Reading a minibinder interface on a Bro-N domain-containing protein

A phenylalanine stands out from one helix of our target, with methionine, leucine, histidine and phenylalanine side chains of the binder gathered around it. The target is a Bro-N domain-containing protein from Enterobacterales, possibly just one domain of it, and its partner is a helical minibinder of 93 residues. Nothing here rests on a binding experiment: every structure and every outcome is computed.

The target sequence is: MNSVTKTELNFQGVSFQTISDIDGIWLSANQIGFALQYADDKAVQRIHARHCDEFTEKMTRVVRLTTPGGNQETRVFSLRGAHMVAMFARTPVAKEFRRWVLDILDREVSINIPATKMLSNREIHAHNANAMFDYFEVMCEAWFNQIEPALRAIESPLAGRLHDRFNDGAAFIYMIKEYADQQLQQGERPRIY

The starting binder is: SLSKEELLSLPFGEMMKVLHARFAETLYEEFGDLGPDEAEALFELLFRMAQTEEEREAMEIVFEFLAEVFRERGRPEVGDVIERYAERLREAQ

Backbone model:
Amino acid sequence: MNSVTKTELNFQGVSFQTISDIDGIWLSANQIGFALQYADDKAVQRIHARHCDEFTEKMTRVVRLTTPGGNQETRVFSLRGAHMVAMFARTPVAKEFRRWVLDILDREVSINIPATKMLSNREIHAHNANAMFDYFEVMCEAWFNQIEPALRAIESPLAGRLHDRFNDGAAFIYMIKEYADQQLQQGERPRIY
Amino acid sequence: SLSKEELLSLPFGEMMKVLHARFAETLYEEFGDLGPDEAEALFELLFRMAQTEEEREAMEIVFEFLAEVFRERGRPEVGDVIERYAERLREAQ
Repeated sequence: MNSVTKTELNFQGVSFQTISDIDGIWLSANQIGFALQYADDKAVQRIHARHCDEFTEKMTRVVRLTTPGGNQETRVFSLRGAHMVAMFARTPVAKEFRRWVLDILDREVSINIPATKMLSNREIHAHNANAMFDYFEVMCEAWFNQIEPALRAIESPLAGRLHDRFNDGAAFIYMIKEYADQQLQQGERPRIY
Repeated sequence: SLSKEELLSLPFGEMMKVLHARFAETLYEEFGDLGPDEAEALFELLFRMAQTEEEREAMEIVFEFLAEVFRERGRPEVGDVIERYAERLREAQ
């Protein structure tokens, strides 16, 4: 396709070039690292390697790209994957980057709906609910596995008070994901393309 | 509050914003009594208990969220205290 207009993505003066060989908006680890103001061009790849069990195949994949040094495999991230990377980013702009990605995700879904006419709302809803669950699972794991035990060790009354709030929140988010998955019909799966 | 069907019908970014707001409200109901001096004492203890890099990263995520919760509720004096501890977690190795 002679696409004259690719959506130009700009975060605080940093322009992203999308990966043309795959459906949807996918950003290279290097581009994300530059936007997050990392000096090291491999910082995002190290974040992924350290936390690889937090990323689904819908958030990241390896693709072959042509570089000045020849064909090389590189890790790329969907917009949802870039948002997850920014969860672990230790830079001042990470919060603003996460918000920017969420706004683009809403625009991308609106733009791409006609291109996915064979796609059901059930599949879209399940994909979104699973992505939401994955995001909040990071916060819940940090809470249950690390913060709550620390509060109990110092005998803070907040441990008991917050345990129920996080447990109820986690259960609610899981129920939304499970509800969306259960609406899938035979042959459907969580997907947005 | 929104039903499950209504929530699932939102664009993803709006869905995430709604759930962030719900978590923020719930956490503020439990943390909202903290003044800045109490926050300093509590978050200093939590900071000292994070001894591995993985523990510090996990606590930083939650500290950043709590700092945002207080700032959005018009309590920046408490939010700024918590953010300083998130920054200290980032600087620790």

That phenylalanine is target F136, part of a long, mostly nonpolar surface that includes M132, L162, F172 and I176. The binder lays its first two helices along this surface, sets its third against target A150 and I154, and reaches target R50 and R90 with its fourth. Each candidate makes one mutation in the running best, which at the outset is the starting binder.

What happens with L45->M, in the binder's third helix?

Result: predicted binding is much weaker. Binder L45 rests against target I154, whereas the methionine version cannot be placed on the target with confidence. Both side chains are nonpolar, so the spot may depend on the compact, branched shape of leucine, which the longer and more flexible methionine lacks.

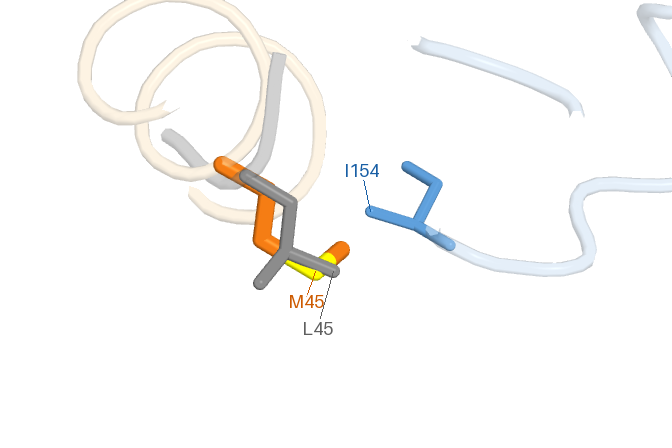
L45->M beside target I154, with the old side chain in gray, the new one in orange and the target's residues in blue. Throughout, dashed lines are the polar contacts of just the one model drawn; the text follows the consensus of the predictions, so the two can differ.

How does F12->E fare, at the start of the binder's second helix?

Result: the modelled interaction gets far weaker. Binder F12 lies among target R80, L102, L105, N128, A131 and M132, and its backbone forms a hydrogen bond with target D106. No reliable complex emerges with glutamate. A likely reason is that a broad ring gives way to a charge, which is costly to pull out of water into largely nonpolar surroundings.

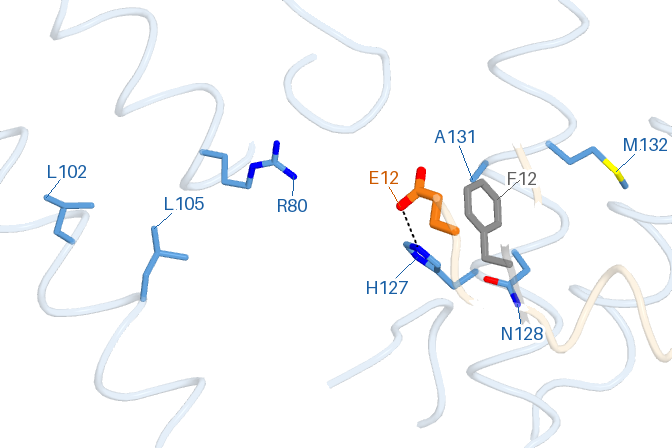
F12->E with target R80, L102, L105, N128, A131 and M132.

And what of S9->A, in the binder's first helix?

Result: there is a large drop in predicted binding. Binder S9 only grazes target H125, yet with alanine the binder's placement becomes uncertain. Chemically, just a hydroxyl group is removed, and the contacts do not explain so large an effect.

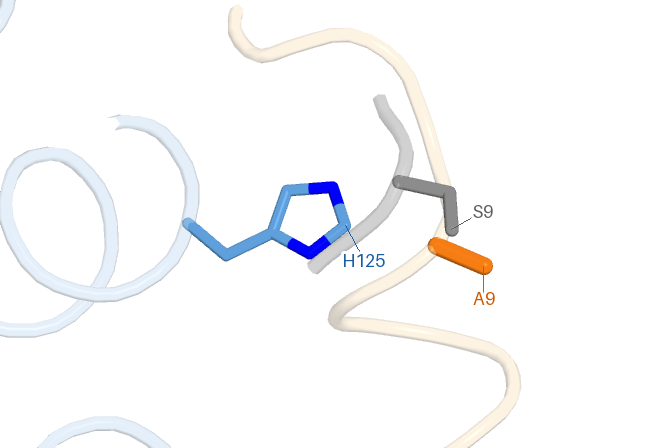
S9->A next to target H125.

What would you expect from F23->M, midway along the binder's second helix?

Result: binding is predicted to be far weaker. The ring of binder F23 meets target F136 and G169, and the methionine variant has no dependable bound arrangement. Glycine has no side chain, so it leaves a hollow on a helix. A flat ring can plausibly cover that hollow and engage the neighbouring aromatic residue better than a thin chain can.

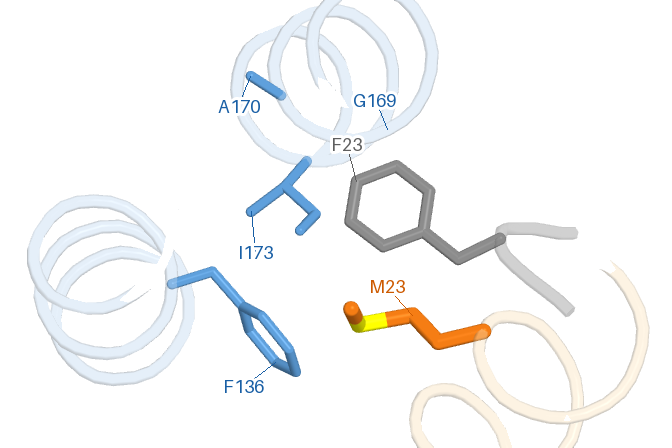
F23->M with target F136, G169, A170 and I173.

Back at the start of the second helix, what does F12->D do?

Result: the modelled interaction weakens sharply. Where binder F12 nestles against target L102, M132 and their neighbours, aspartate gives no trustworthy structure from which to read contacts. It carries the same charge as glutamate on a shorter chain, so lost packing and a poorly accommodated charge are again the probable causes.

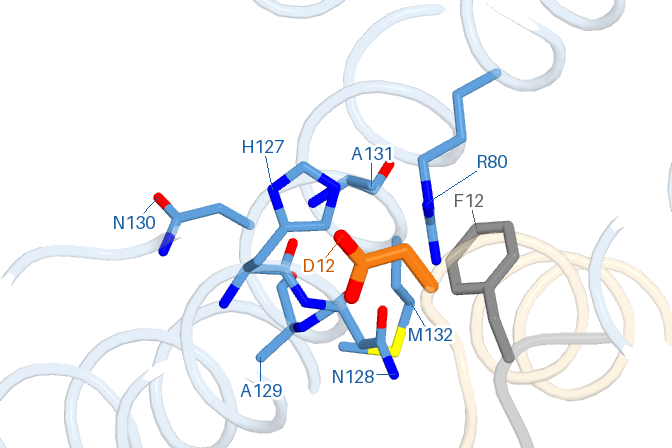
F12->D, laid onto the earlier design's pose, with target R80, H127, N128, A131 and M132.

What follows from E54->R, a charge reversal in the binder's fourth helix?

Result: predicted binding is much stronger, and this candidate becomes the running best. The binder's glutamate only brushes target R50 and Q146. The arginine lies against target H51 and forms a salt bridge with the target's own E54, which happens to share its number. Elsewhere, binder I61 gains contact with target M139, while binder K4 and L7 let go of target I176 and binder L46 leaves target L151. The benefit probably comes from placing a long, positive side chain within reach of a target acid, though the wider shifts may contribute.

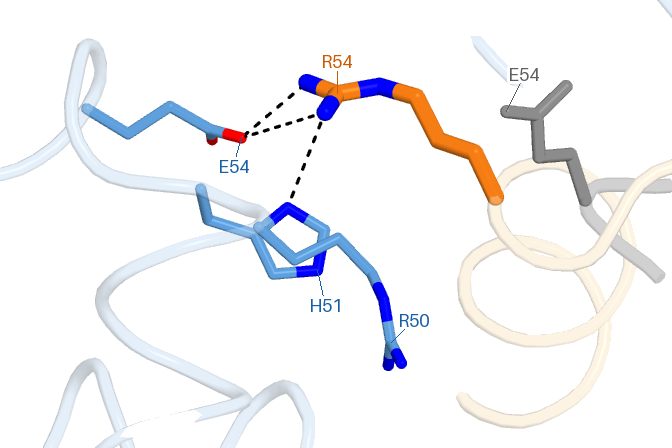
Binder E54->R with target R50, H51 and E54.

With R54 carried forward, how does R22->V in the binder's second helix turn out?

Result: the modelled interaction is far weaker than that of the running best. Binder R22 leans on target F172, and with valine the complex is no longer confidently predicted. Arginine can lay its long chain and flat, charged tip against an aromatic ring, which valine cannot imitate. Valine's poorer fit to helices may add to the loss.

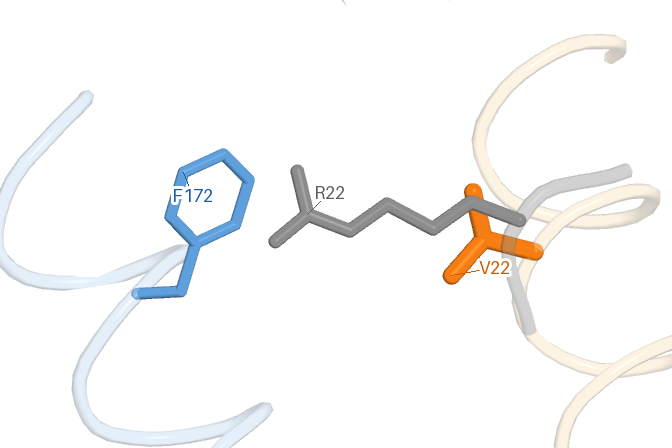
R22->V beside target F172.

What does S9->F bring to the binder's first helix?

Result: predicted binding falls steeply. The serine makes only glancing contact with target H125, and the phenylalanine variant finds no convincing position on the target. Since a smaller and a larger nonpolar residue both do badly, serine's polarity may matter, but the contacts leave the reason open.

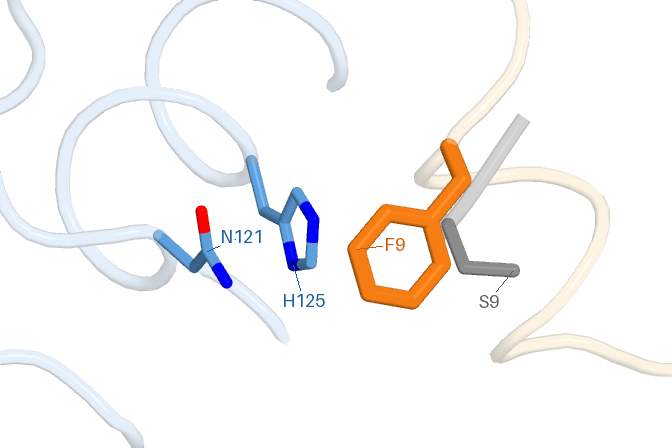
S9->F, laid onto the earlier design's pose, with target N121 and H125.

How about F31->L, at the far end of the binder's second helix?

Result: the modelled interaction gets stronger, so L31 joins R54 in the running best. Leucine touches the same target residues as the phenylalanine, L158 and L162. Farther off, binder I61 picks up target V138, while a salt bridge from binder E64 to target R98 and a backbone hydrogen bond between binder L89 and target R90 disappear. With the local partners unchanged, we can only infer that the smaller, branched side chain fits these leucines more comfortably.

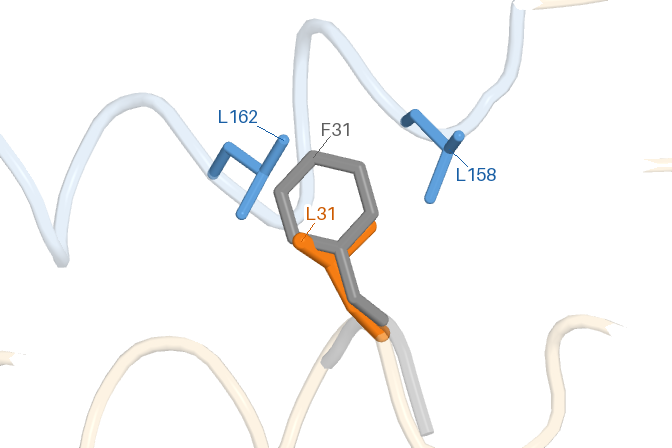
F31->L with target L158 and L162.

On this background, what is the effect of F23->Q in the middle of the same helix?

Result: predicted binding is far weaker. In the running best, binder F23 contacts target F136, G169 and I173, while glutamine leaves the binding mode unresolved. Nonpolar methionine and polar glutamine are both poor substitutes, which suggests that the size and shape of the ring count as well as its oily character.

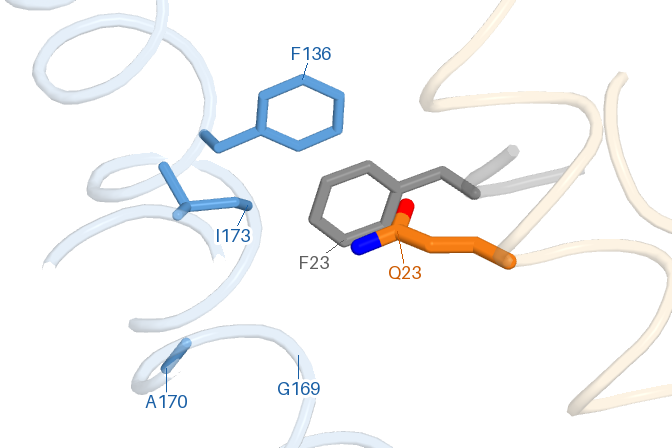
F23->Q with target F136, G169, A170 and I173.

Where does E30->I take us, late in the binder's second helix?

Result: the modelled interaction gets much weaker. Binder E30 forms salt bridges with target R161 and R165, makes a backbone hydrogen bond with R161, and lies against both arginines and target L162. Isoleucine keeps only L162. The first helix also shifts: binder K4 and L8 gain target I176 and N128 respectively, while binder K4 and E5 lose their packing against target Y179, and binder L7 loses target F172. Nonpolar contact apparently cannot repay the lost charge pairing.

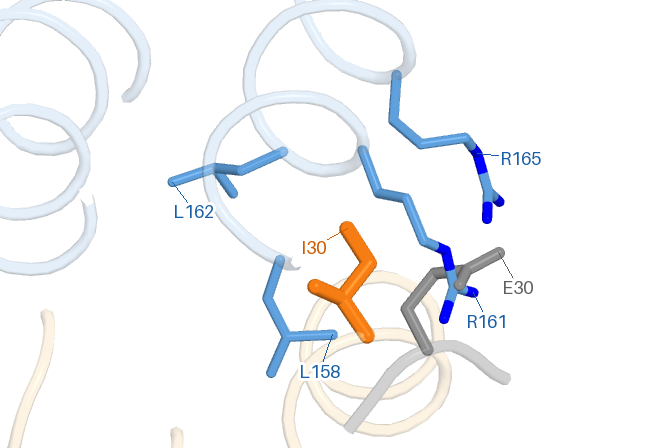
E30->I with target L158, R161, L162 and R165.

What if the mutation is R22->F, nearer the middle of that helix?

Result: a much weaker interaction is predicted. The arginine rests on target F172, and although one might picture two rings stacking, the phenylalanine variant yields no credible complex. Taken with valine, this suggests that the position benefits from arginine's reach or charge, and that a nonpolar side chain is not enough.

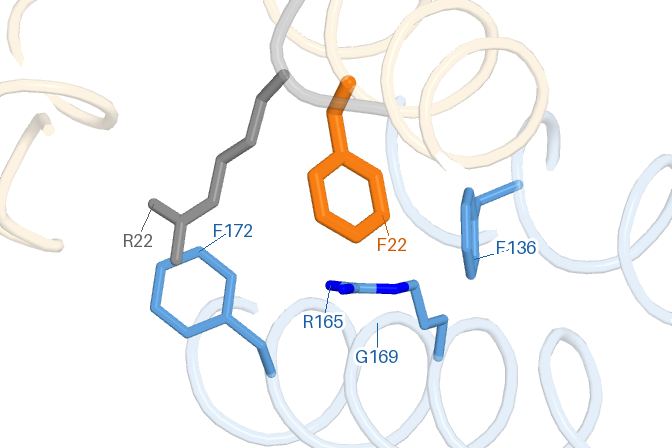
R22->F with target F136, R165, G169 and F172.

How does F12->D behave now that the binder carries R54 and L31?

Result: predicted binding is again far weaker. Here binder F12 sits against target L102, N128, A131 and M132, whereas aspartate hardly reaches target I124 and N128. Binder L8 also loses its packing with target H125 and I176, and binder M15 with target M132, although binder K4 gains I176. The ring therefore seems to help seat its neighbours as well as filling its own site.

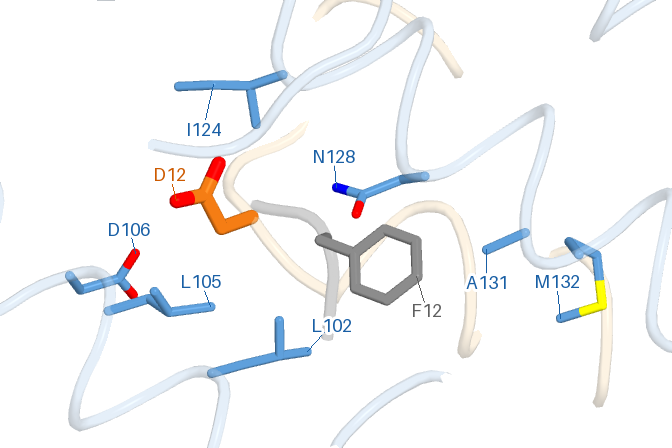
F12->D with target L102, I124, N128, A131 and M132.

What do you make of E57->W, in the binder's fourth helix?

Result: predicted binding is essentially unchanged, and the running best keeps its glutamate. Binder E57 forms salt bridges with target R50 and R90. Tryptophan gives these up, stays against R90 and reaches target V138. The new packing may roughly offset the lost ion pairs.

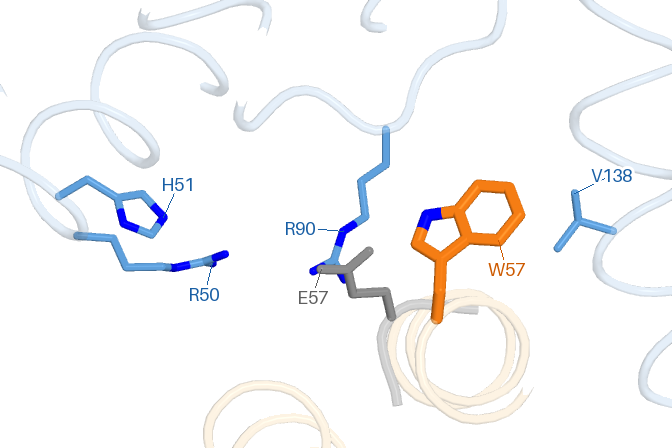
E57->W with target R50, H51, R90 and V138.

What comes of T26->Y, in the binder's second helix?

Result: the modelled interaction gets weaker, so threonine stays. Both side chains lie against target R165, and the tyrosine variant adds a contact between binder F23 and target C140. The contacts do not account for the decline, a reminder that touching more of the target need not improve a design.

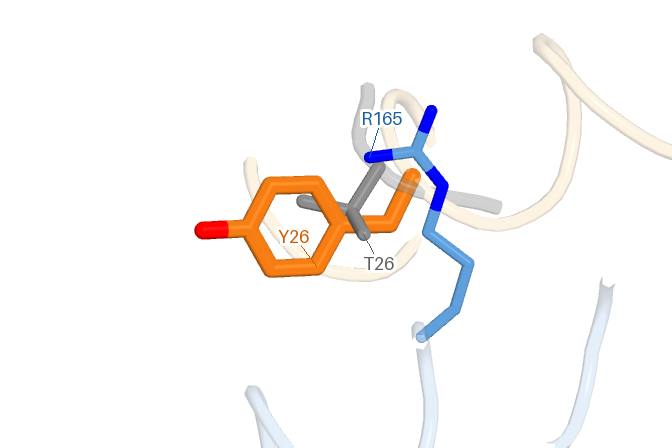
T26->Y beside target R165.

The best design of the series is E54->R/F31->L. Its predicted binding is much stronger than that of the starting binder, and its interface is modelled with confidence. In this complex binder R54 forms a hydrogen bond with target H51, and the salt bridge to target E54 is no longer seen.

Its sequence is: SLSKEELLSLPFGEMMKVLHARFAETLYEELGDLGPDEAEALFELLFRMAQTEREREAMEIVFEFLAEVFRERGRPEVGDVIERYAERLREAQ

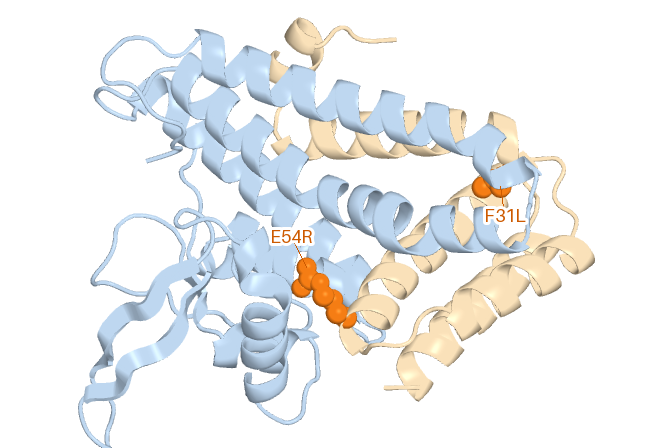
The whole final complex, with the target in pale blue, the binder in pale orange and the side chains changed by E54->R/F31->L as orange spheres.

So what does this target want from a binder? The predictions favor well-fitted nonpolar side chains along its helices: a ring at binder position 12 against target L102 and M132, another at 23 against target F136 and G169, leucine at 31 against target L158 and L162, and leucine at 45 against target I154. Binder L8, M16 and L19 extend this surface in the model, though no candidate tests them.

Among charged residues, the predictions favor glutamate at binder position 30 facing target R161 and R165, arginine at 22 against target F172, and arginine at 54 near target H51 and E54. Binder position 57 accepts either glutamate or tryptophan. They weigh against acids at 12, flexible chains in place of the ring at 23, methionine at 45, tyrosine at 26, and the nonpolar replacements tried for binder S9, R22 and E30.